# Side-chain replacements in a nanobody designed against an Lrp/AsnC family regulator

## The starting design

The target was an Lrp/AsnC family transcriptional regulator from a Candidatus Bathyarchaeota archaeon, possibly a single domain of it. The binder was a nanobody, numbered here sequentially rather than by an antibody scheme. All structures and binding effects below were computed, and experiments would be needed to confirm them.

Target sequence: MVIIYVLVVTEVGKENEIAKELSKIKGVTEAKTVYGEFDVVARIEAENLKEVDEIITTVRKVSGIIRTVTLISA

Starting nanobody sequence: QVQLVESGGGSVQAGGSLRLSCAASGSISSIDDLGWFRQAPGKEREGVAALTNDGRDEYYANSVKGRFTVSLDNAKNTVYLQMNSLKPEDTALYYCAAGPDAFRLFYGLGEDYYWGQGTQVTVSA

In silico complex, binder last:
Amino acid sequence: MVIIYVLVVTEVGKENEIAKELSKIKGVTEAKTVYGEFDVVARIEAENLKEVDEIITTVRKVSGIIRTVTLISA
Amino acid sequence: QVQLVESGGGSVQAGGSLRLSCAASGSISSIDDLGWFRQAPGKEREGVAALTNDGRDEYYANSVKGRFTVSLDNAKNTVYLQMNSLKPEDTALYYCAAGPDAFRLFYGLGEDYYWGQGTQVTVSA
């Protein structure tokens, strides 16, 4: 099992919408708005790296995301 | 042909900082992503950080989070790895690599990557 955190910067005013959209993606176990440099934090659980790749690709396609930082367990 | 040239390695004491550079030349596509790897003696090569070519998506190993920062200078076709709060465990040969997908590059997934020669980083206690 692989656990990954994606830190997301969104377009102004889309924080809640994007958190909701990310929460619907299979493999995203939690997505919530936060304060600070980033607007949304998403938690991903997957069985293997191929599944993580698919989930991250889906996350990156969500409209309104400006940039991300992904933290990967070795 | 794409050529990647790393520089900026050296010896520092624990707690010190180094900035690695990877200059890309040749026919590197503006769509190629860049990443940093390291290999310590007797260990397998591991991904350290990666960055998409538009600078939007950054990837870090947990072991370096908060200490290392990857960045891109599009005008110079150069990616940097700023390494702060260095530890003896960071001692390794550091490689730059280029490929079509930063996430896949980070894990060494795929076959059509370009690799640099490496630059040595040594951190003494």

CDR2 and the adjoining framework lay along a target strand. Nanobody Arg56, Glu58, Tyr60 and Asn62 formed backbone hydrogen bonds with target Thr68, Thr70 and Ile72, as in a β-sheet. Nanobody Asp57 and Tyr59 reached target Arg60 on a neighbouring helix.

In CDR3, Phe103, Phe106 and Tyr107 together covered a hydrophobic patch formed by target Leu49, Val52, Ile56 and Ile72, while Asp101 and Arg104 lay near target Asp53. Each variant was built on, and compared with, the best design up to that point, called the baseline.

## Asp101Asn/Arg104Phe

Both replacements were in CDR3. Asp101 had placed its negative charge close to that of target Asp53, and Arg104 had formed a salt bridge with the same residue.

Predicted affinity increased, and the variant became the baseline. Asn101 hydrogen-bonded to target Asp53, and Phe104 packed against target Lys50 and Asp53. Elsewhere, nanobody Phe103 gained contact with target Leu49, while Tyr59 lost contact with target Ile72. The neutral amide probably relieved a repulsion, and the ring may have compensated for the lost salt bridge, although neither replacement was tested alone.

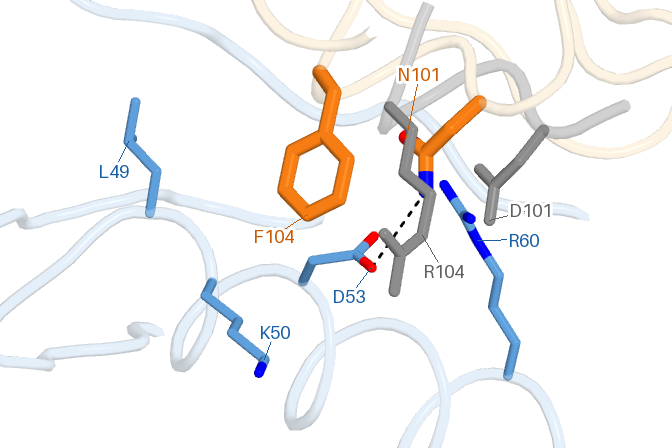
Asp101Asn and Arg104Phe near target Leu49, Lys50, Asp53 and Arg60, with old side chains in gray, new ones in orange and target residues in blue. Dashes in these pictures mark polar contacts in a single prediction; the text goes by what most predictions agree on, which may be fewer bonds.

## Asp57Thr/Phe103Val

In the baseline, CDR2 Asp57 packed against and formed a salt bridge with target Arg60, and hydrogen-bonded to target Thr68. CDR3 Phe103 touched target Leu49, Val52, Asp53, Ile56 and Ile72.

The variant ranked far worse and was discarded. It could not be placed reliably on the target, so its contacts were unknown. Valine was plausibly too short to span the patch between helix and strand, though the charge lost at position 57 may also have mattered.

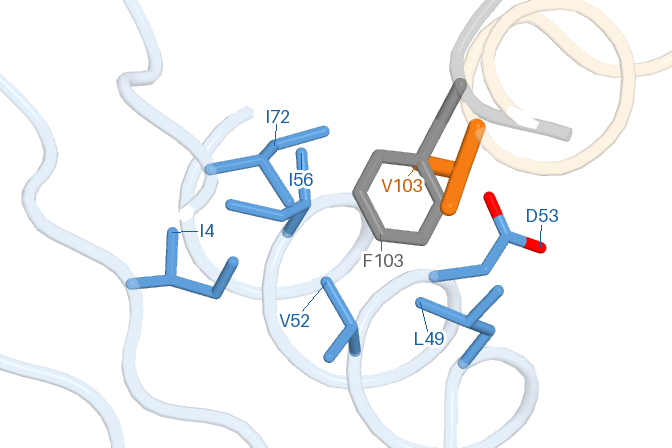
Phe103Val beside target Ile4, Leu49, Val52, Asp53, Ile56 and Ile72.

## Arg56Tyr/Tyr107Phe

CDR2 Arg56 had hydrogen-bonded to the backbone of target Ile65 and Ile66, besides pairing its own backbone with Thr68. CDR3 Tyr107 had packed on target Leu49 and Ile72.

This pair came out behind in the prediction and was not kept. Tyr56 preserved only the backbone pairing, whereas Phe107 retained the tyrosine's packing, and nanobody Tyr59 regained contact with target Ile72. The likelier cost was at position 56, since tyrosine cannot reproduce the array of hydrogen-bond donors that arginine offers to backbone carbonyls.

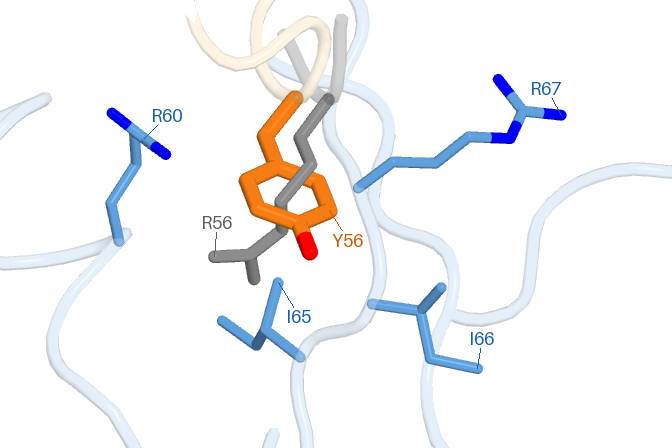
Arg56Tyr beside target Arg60, Ile65, Ile66 and Arg67.

## Tyr59Phe/Tyr107Phe

Each replacement removed a hydroxyl group. CDR2 Tyr59 had hydrogen-bonded to target Arg60 and packed on Arg60 and Thr70, and Tyr107 had rested on target Leu49 and Ile72.

The changes were predicted to stabilize the complex, and both were carried forward. Phe59 gave up target Arg60 and packed on Thr70 and Ile72, while Phe107 kept the same partners as before. A fully nonpolar ring may have suited the surface around target Ile72 better. Because Tyr107Phe appeared here too, the preceding loss probably arose from Arg56Tyr.

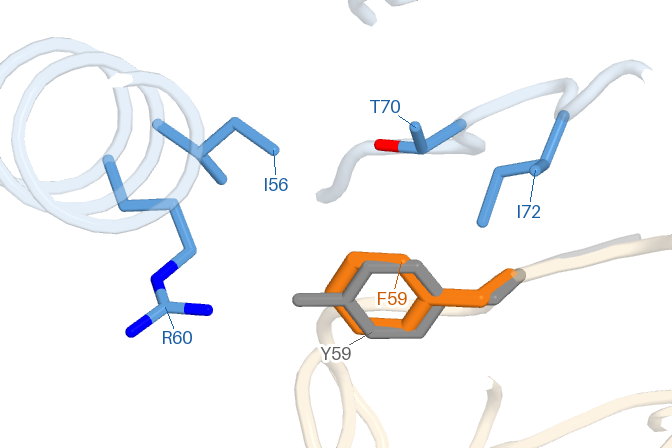
Tyr59Phe beside target Ile56, Arg60, Thr70 and Ile72.

## Arg56Ser/Phe59Leu

In this baseline's model, Arg56 made only its backbone hydrogen bond to target Thr68, and Phe59 lay on target Thr70 and Ile72.

Predicted affinity fell sharply, leaving the baseline unchanged. No dependable binding geometry emerged. Shrinking both CDR2 side chains may have left the strand pairing with too little support.

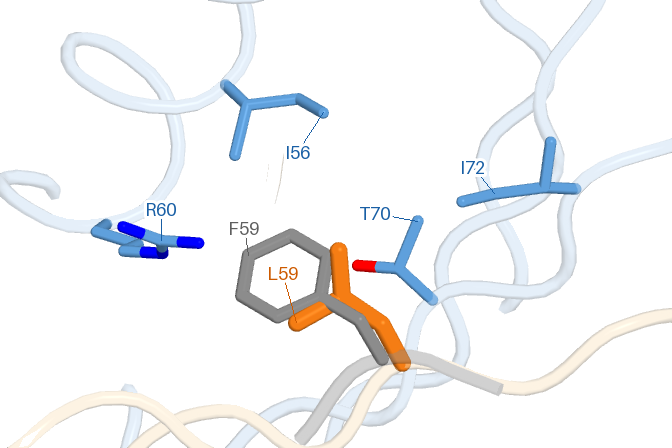
Phe59Leu beside target Ile56, Arg60, Thr70 and Ile72.

## Phe59Ser/Asn101Ser

Serine replaced both Phe59, which had packed on target Thr70 and Ile72, and Asn101, which had hydrogen-bonded to target Asp53.

The variant came out far behind in the prediction and was dropped. Ser59 only grazed target Arg60, Thr70 and Ile72, and Ser101 scarcely reached target Asp53. Serine appeared too short to take over either role.

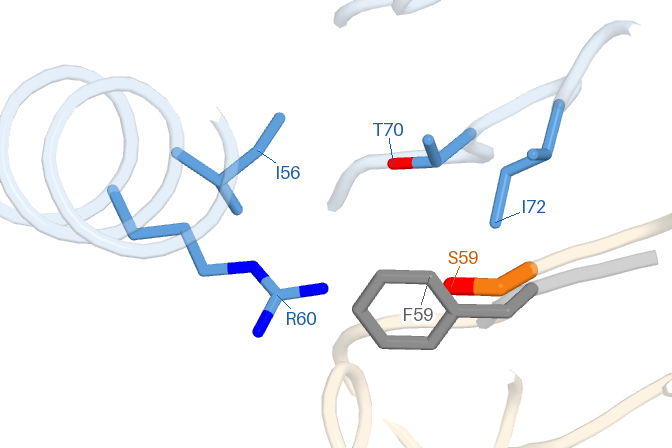
Phe59Ser beside target Ile56, Arg60, Thr70 and Ile72.

## Ile28Leu/Leu34Phe/Asp57Ala/Asp112Gly

Of these residues, only Asp57 had engaged the target consistently, through packing and a salt bridge with Arg60 and a hydrogen bond to Thr68. Ile28 and Leu34 were in CDR1, and Asp112 was in CDR3.

Predicted affinity was higher, and the whole set entered the baseline. Ala57 still packed on target Arg60 but made neither polar interaction, and the other new residues formed no lasting target contact. The contacts did not explain the gain, but the salt bridge was evidently dispensable in this setting.

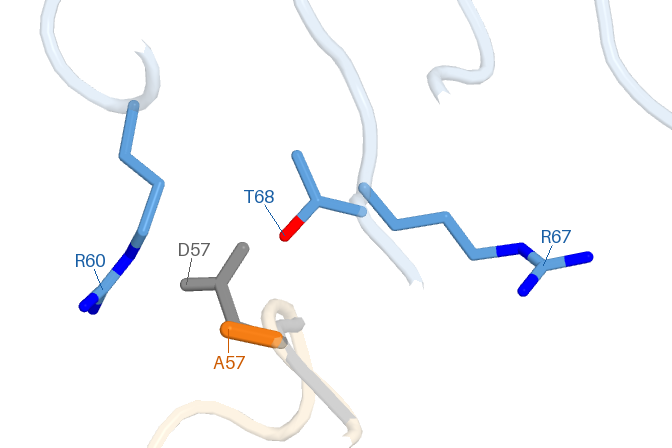
Asp57Ala beside target Arg60, Arg67 and Thr68.

## Thr52Trp/Arg56Met/Glu58Thr/Phe104Leu

In CDR2, Thr52 had lightly brushed target Arg60, and Arg56 was again bonded to the backbone of target Ile65, Ile66 and Thr68. Glu58 had formed a salt bridge with target Arg67, packed on Val69 and paired with Thr68 and Thr70. CDR3 Phe104 had covered target Lys50 and Asp53.

The set was predicted to destabilize the complex severely and was rejected. Its position on the target was uncertain. Loss of the charged groups, crowding by tryptophan or removal of the ring could each have contributed.

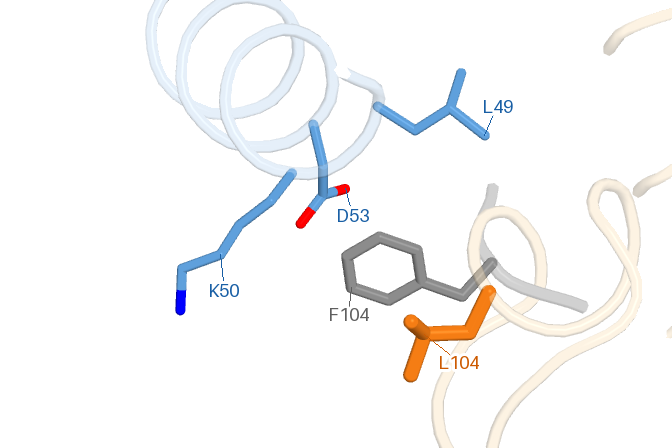
Phe104Leu near target Leu49, Lys50 and Asp53, with the variant overlaid on the baseline's pose.

## Glu58Leu/Phe59Leu/Phe104Tyr/Phe106Asn

Glu58 and Phe59 had lined the target strand, the former bridging to Arg67 and the latter packing on Thr70 and Ile72. In CDR3, Phe104 had touched target Lys50 and Asp53, and Phe106 had touched target Ile72.

This combination ranked much worse, and the baseline stood. The model found no convincing arrangement for the complex. The replacements removed the acidic partner of target Arg67 and took rings away from target Ile72, either of which might have been costly.

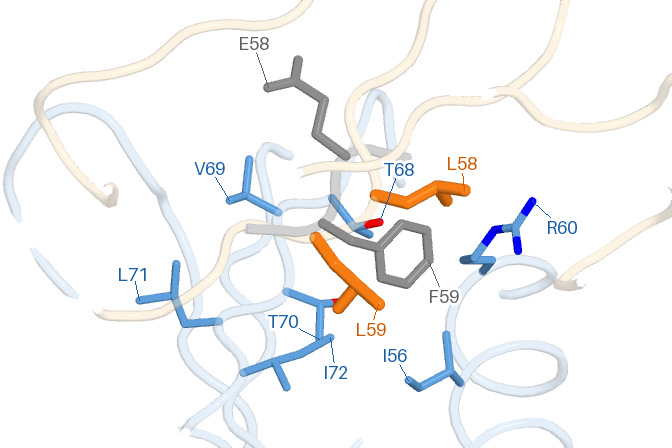
Glu58Leu and Phe59Leu near target Ile56, Arg60 and Thr68 to Ile72, with the variant overlaid on the baseline's pose.

## Arg56Pro/Phe59Leu/Phe103Trp/Phe107Ile

Arg56 had bonded to the target backbone at Ile65, Ile66 and Thr68. The nanobody's Phe59, Phe103 and Phe107 had all met target Ile72, with Phe103 also spanning the helix from Leu49 to Ile56.

Predicted affinity was far lower, so nothing was retained. The binding mode was unresolved. Proline restricts the backbone and may have disturbed the strand pairing, while the other replacements may have fitted the hydrophobic patch poorly despite being nonpolar.

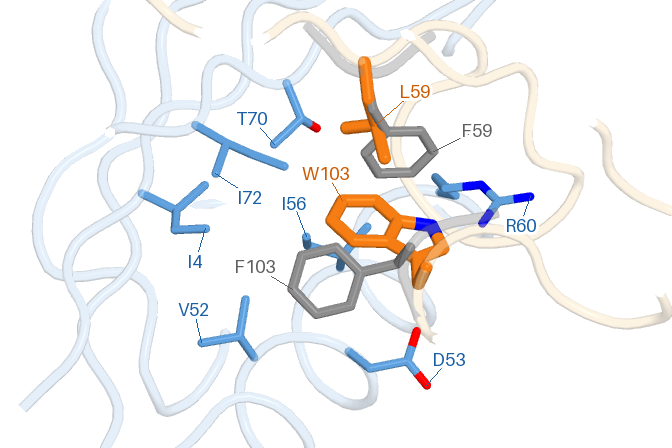
Phe103Trp and Phe59Leu near target Val52, Ile56, Thr70 and Ile72, with the variant overlaid on the baseline's pose.

## Arg56Phe/Phe103Tyr/Phe106Gln/Phe107Tyr

Arg56 had held the target backbone around Ile66. In CDR3, Phe103, Phe106 and Phe107 had clustered on target Ile72, with Phe103 and Phe107 extending to Leu49.

The variant fell well behind in the prediction and was set aside. It yielded no trustworthy pose. Tyr107 had been accommodated in earlier baselines, so suspicion fell more on the lost arginine and on the polar groups brought to the patch at positions 103 and 106.

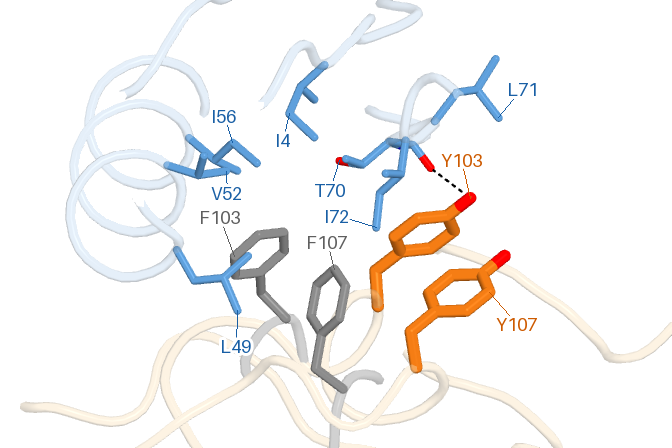
Phe103Tyr and Phe107Tyr near target Leu49, Val52, Ile56 and Ile72.

## Arg56Phe/Glu58Arg/Phe59Glu/Phe107Gly

Arg56 had bonded to the target backbone, and Glu58 had paired with the charge of target Arg67. Phe59 and Phe107 had both packed on target Ile72.

Predicted affinity decreased steeply, and the variant was not adopted. No reliable interface was obtained. In the baseline's geometry, Arg58 would face the like charge of target Arg67, Glu59 would bring a charge to a largely nonpolar surface, and Gly107 would leave a gap.

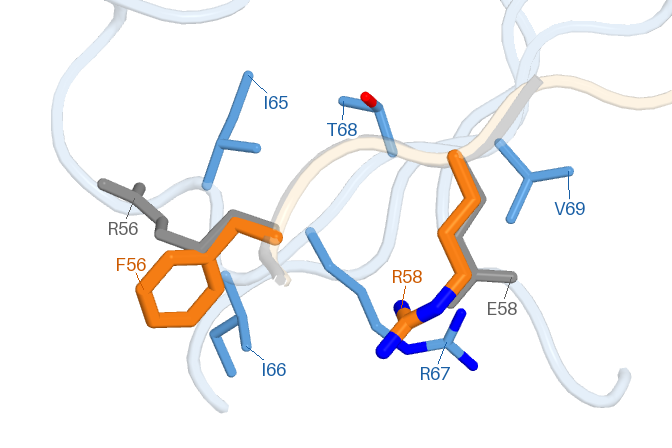
Glu58Arg and Arg56Phe near target Ile65 to Val69, with the variant overlaid on the baseline's pose.

## Ile31Asp/Tyr113Ala

Neither CDR1 Ile31 nor CDR3 Tyr113 had made persistent contact with the target.

The pair ranked far worse and was discarded. The nanobody could no longer be positioned with confidence, which direct contacts did not explain. One or both original residues may have supported the shape of the binding loops.

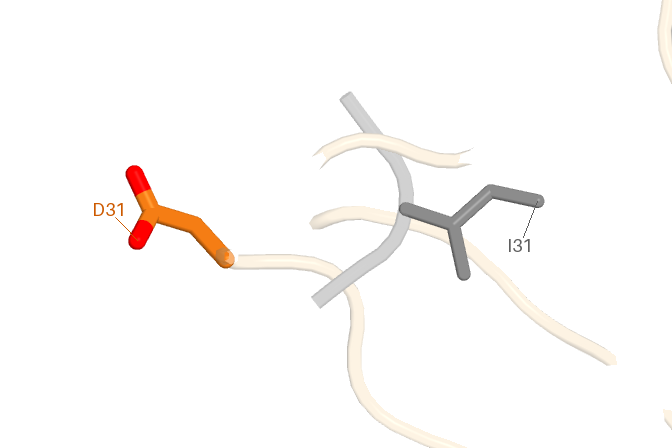
Ile31Asp, with the variant overlaid on the baseline's pose and no target residue near enough to draw.

## Phe59Glu/Phe107Leu

Phe59 had packed on target Thr70 and Ile72, and Phe107 on target Leu49 and Ile72.

These replacements were predicted to destabilize the complex greatly, and the baseline was kept. The resulting pose was too uncertain to interpret. Glutamate is costly to bury and probably suited position 59 poorly, although the smaller leucine may have shared responsibility.

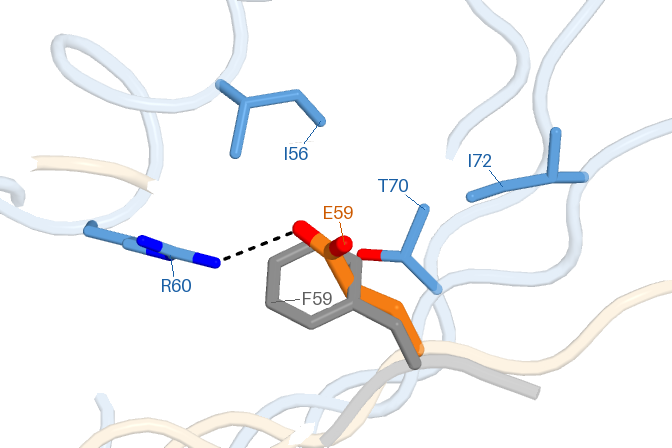
Phe59Glu beside target Ile56, Arg60, Thr70 and Ile72.

## Arg56Ser/Phe104Val

Arg56 had hydrogen-bonded to the backbone of target Ile65, Ile66 and Thr68, and Phe104 had lain against target Lys50 and Asp53.

Predicted affinity was much lower, and neither replacement was carried forward. Ser56 kept the pairing with target Thr68 and found a hydrogen bond to Arg60, but lost Ile65 and Ile66. Val104 made only marginal contact with target Asp53. The new hydrogen bond apparently could not make up for the reduced reach of the side chains.

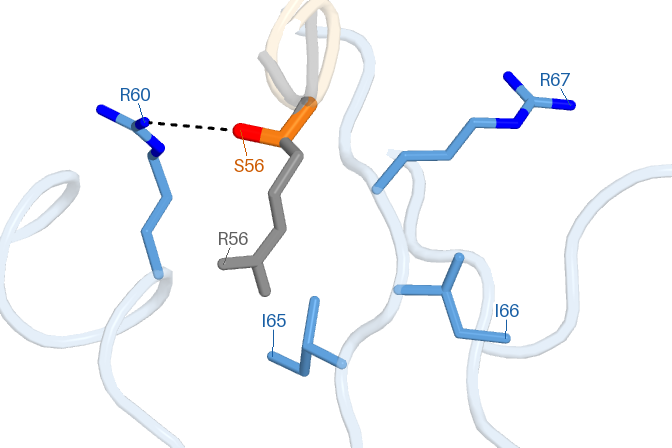
Arg56Ser beside target Arg60, Ile65, Ile66 and Arg67.

## Ala57Asp/Asn101Gly/Phe107Tyr/Tyr113Ala

Ala57 had packed on target Arg60, Asn101 had hydrogen-bonded to target Asp53, and Phe107 had touched target Leu49 and Ile72. Tyr113 had no regular partner on the target.

The variant ranked far below the baseline and was rejected. No well-defined complex was predicted. Asp57 and Tyr107 merely restored starting residues, which made Asn101Gly and Tyr113Ala the likelier causes. The latter had also been part of the large loss seen with Ile31Asp.

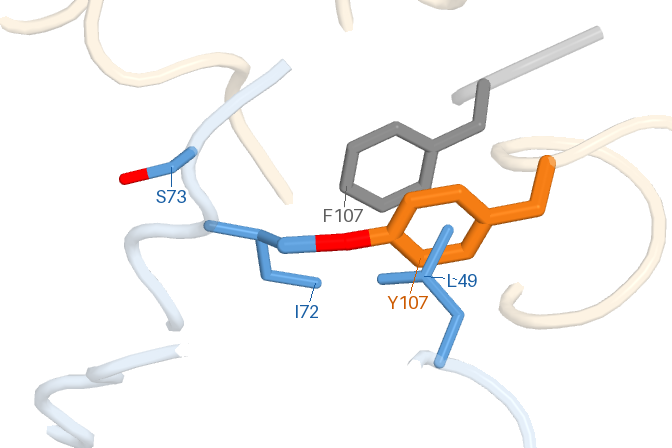
Phe107Tyr beside target Leu49, Ile72 and Ser73.

## The best design and what the predictions favor

The best design carried Ile28Leu/Leu34Phe/Asp57Ala/Tyr59Phe/Asp101Asn/Arg104Phe/Tyr107Phe/Asp112Gly. It ranked far better than the starting nanobody, and its interface was predicted with confidence.

Final nanobody sequence: QVQLVESGGGSVQAGGSLRLSCAASGSLSSIDDFGWFRQAPGKEREGVAALTNDGRAEFYANSVKGRFTVSLDNAKNTVYLQMNSLKPEDTALYYCAAGPNAFFLFFGLGEGYYWGQGTQVTVSA

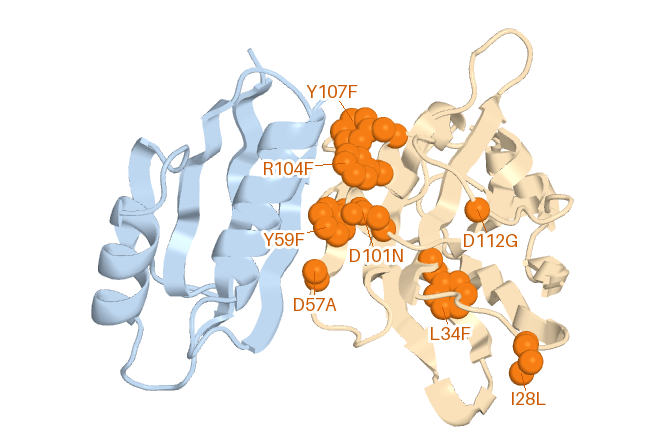
The whole final complex, with the target in pale blue, the nanobody in pale orange and side chains that differ from the start as orange spheres.

Since every variant combined replacements, preferences at single positions remained inferences. The predictions favored a binder that paired its backbone with the target strand from Thr68 to Ile72, here through nanobody residues 56, 58, 60 and 62. Along that edge, they favored Arg56 to reach the backbone of target Ile65 and Ile66, and Glu58 to meet target Arg67. Alanine sufficed at nanobody position 57, against target Arg60.

The hydrophobic surface around target Leu49, Val52, Ile56 and Ile72 was best served by phenylalanines at nanobody positions 59, 103, 106 and 107, with tyrosine also accommodated at 59 and 107. Near target Asp53, the favored pair was a neutral hydrogen-bonding Asn101 and an aromatic Phe104.

The predictions argued against placing like charges together, replacing Arg56, or exchanging the interface rings for smaller or charged side chains. They also cautioned against treating residues without target contacts, such as nanobody Ile31 and Tyr113, as free to change.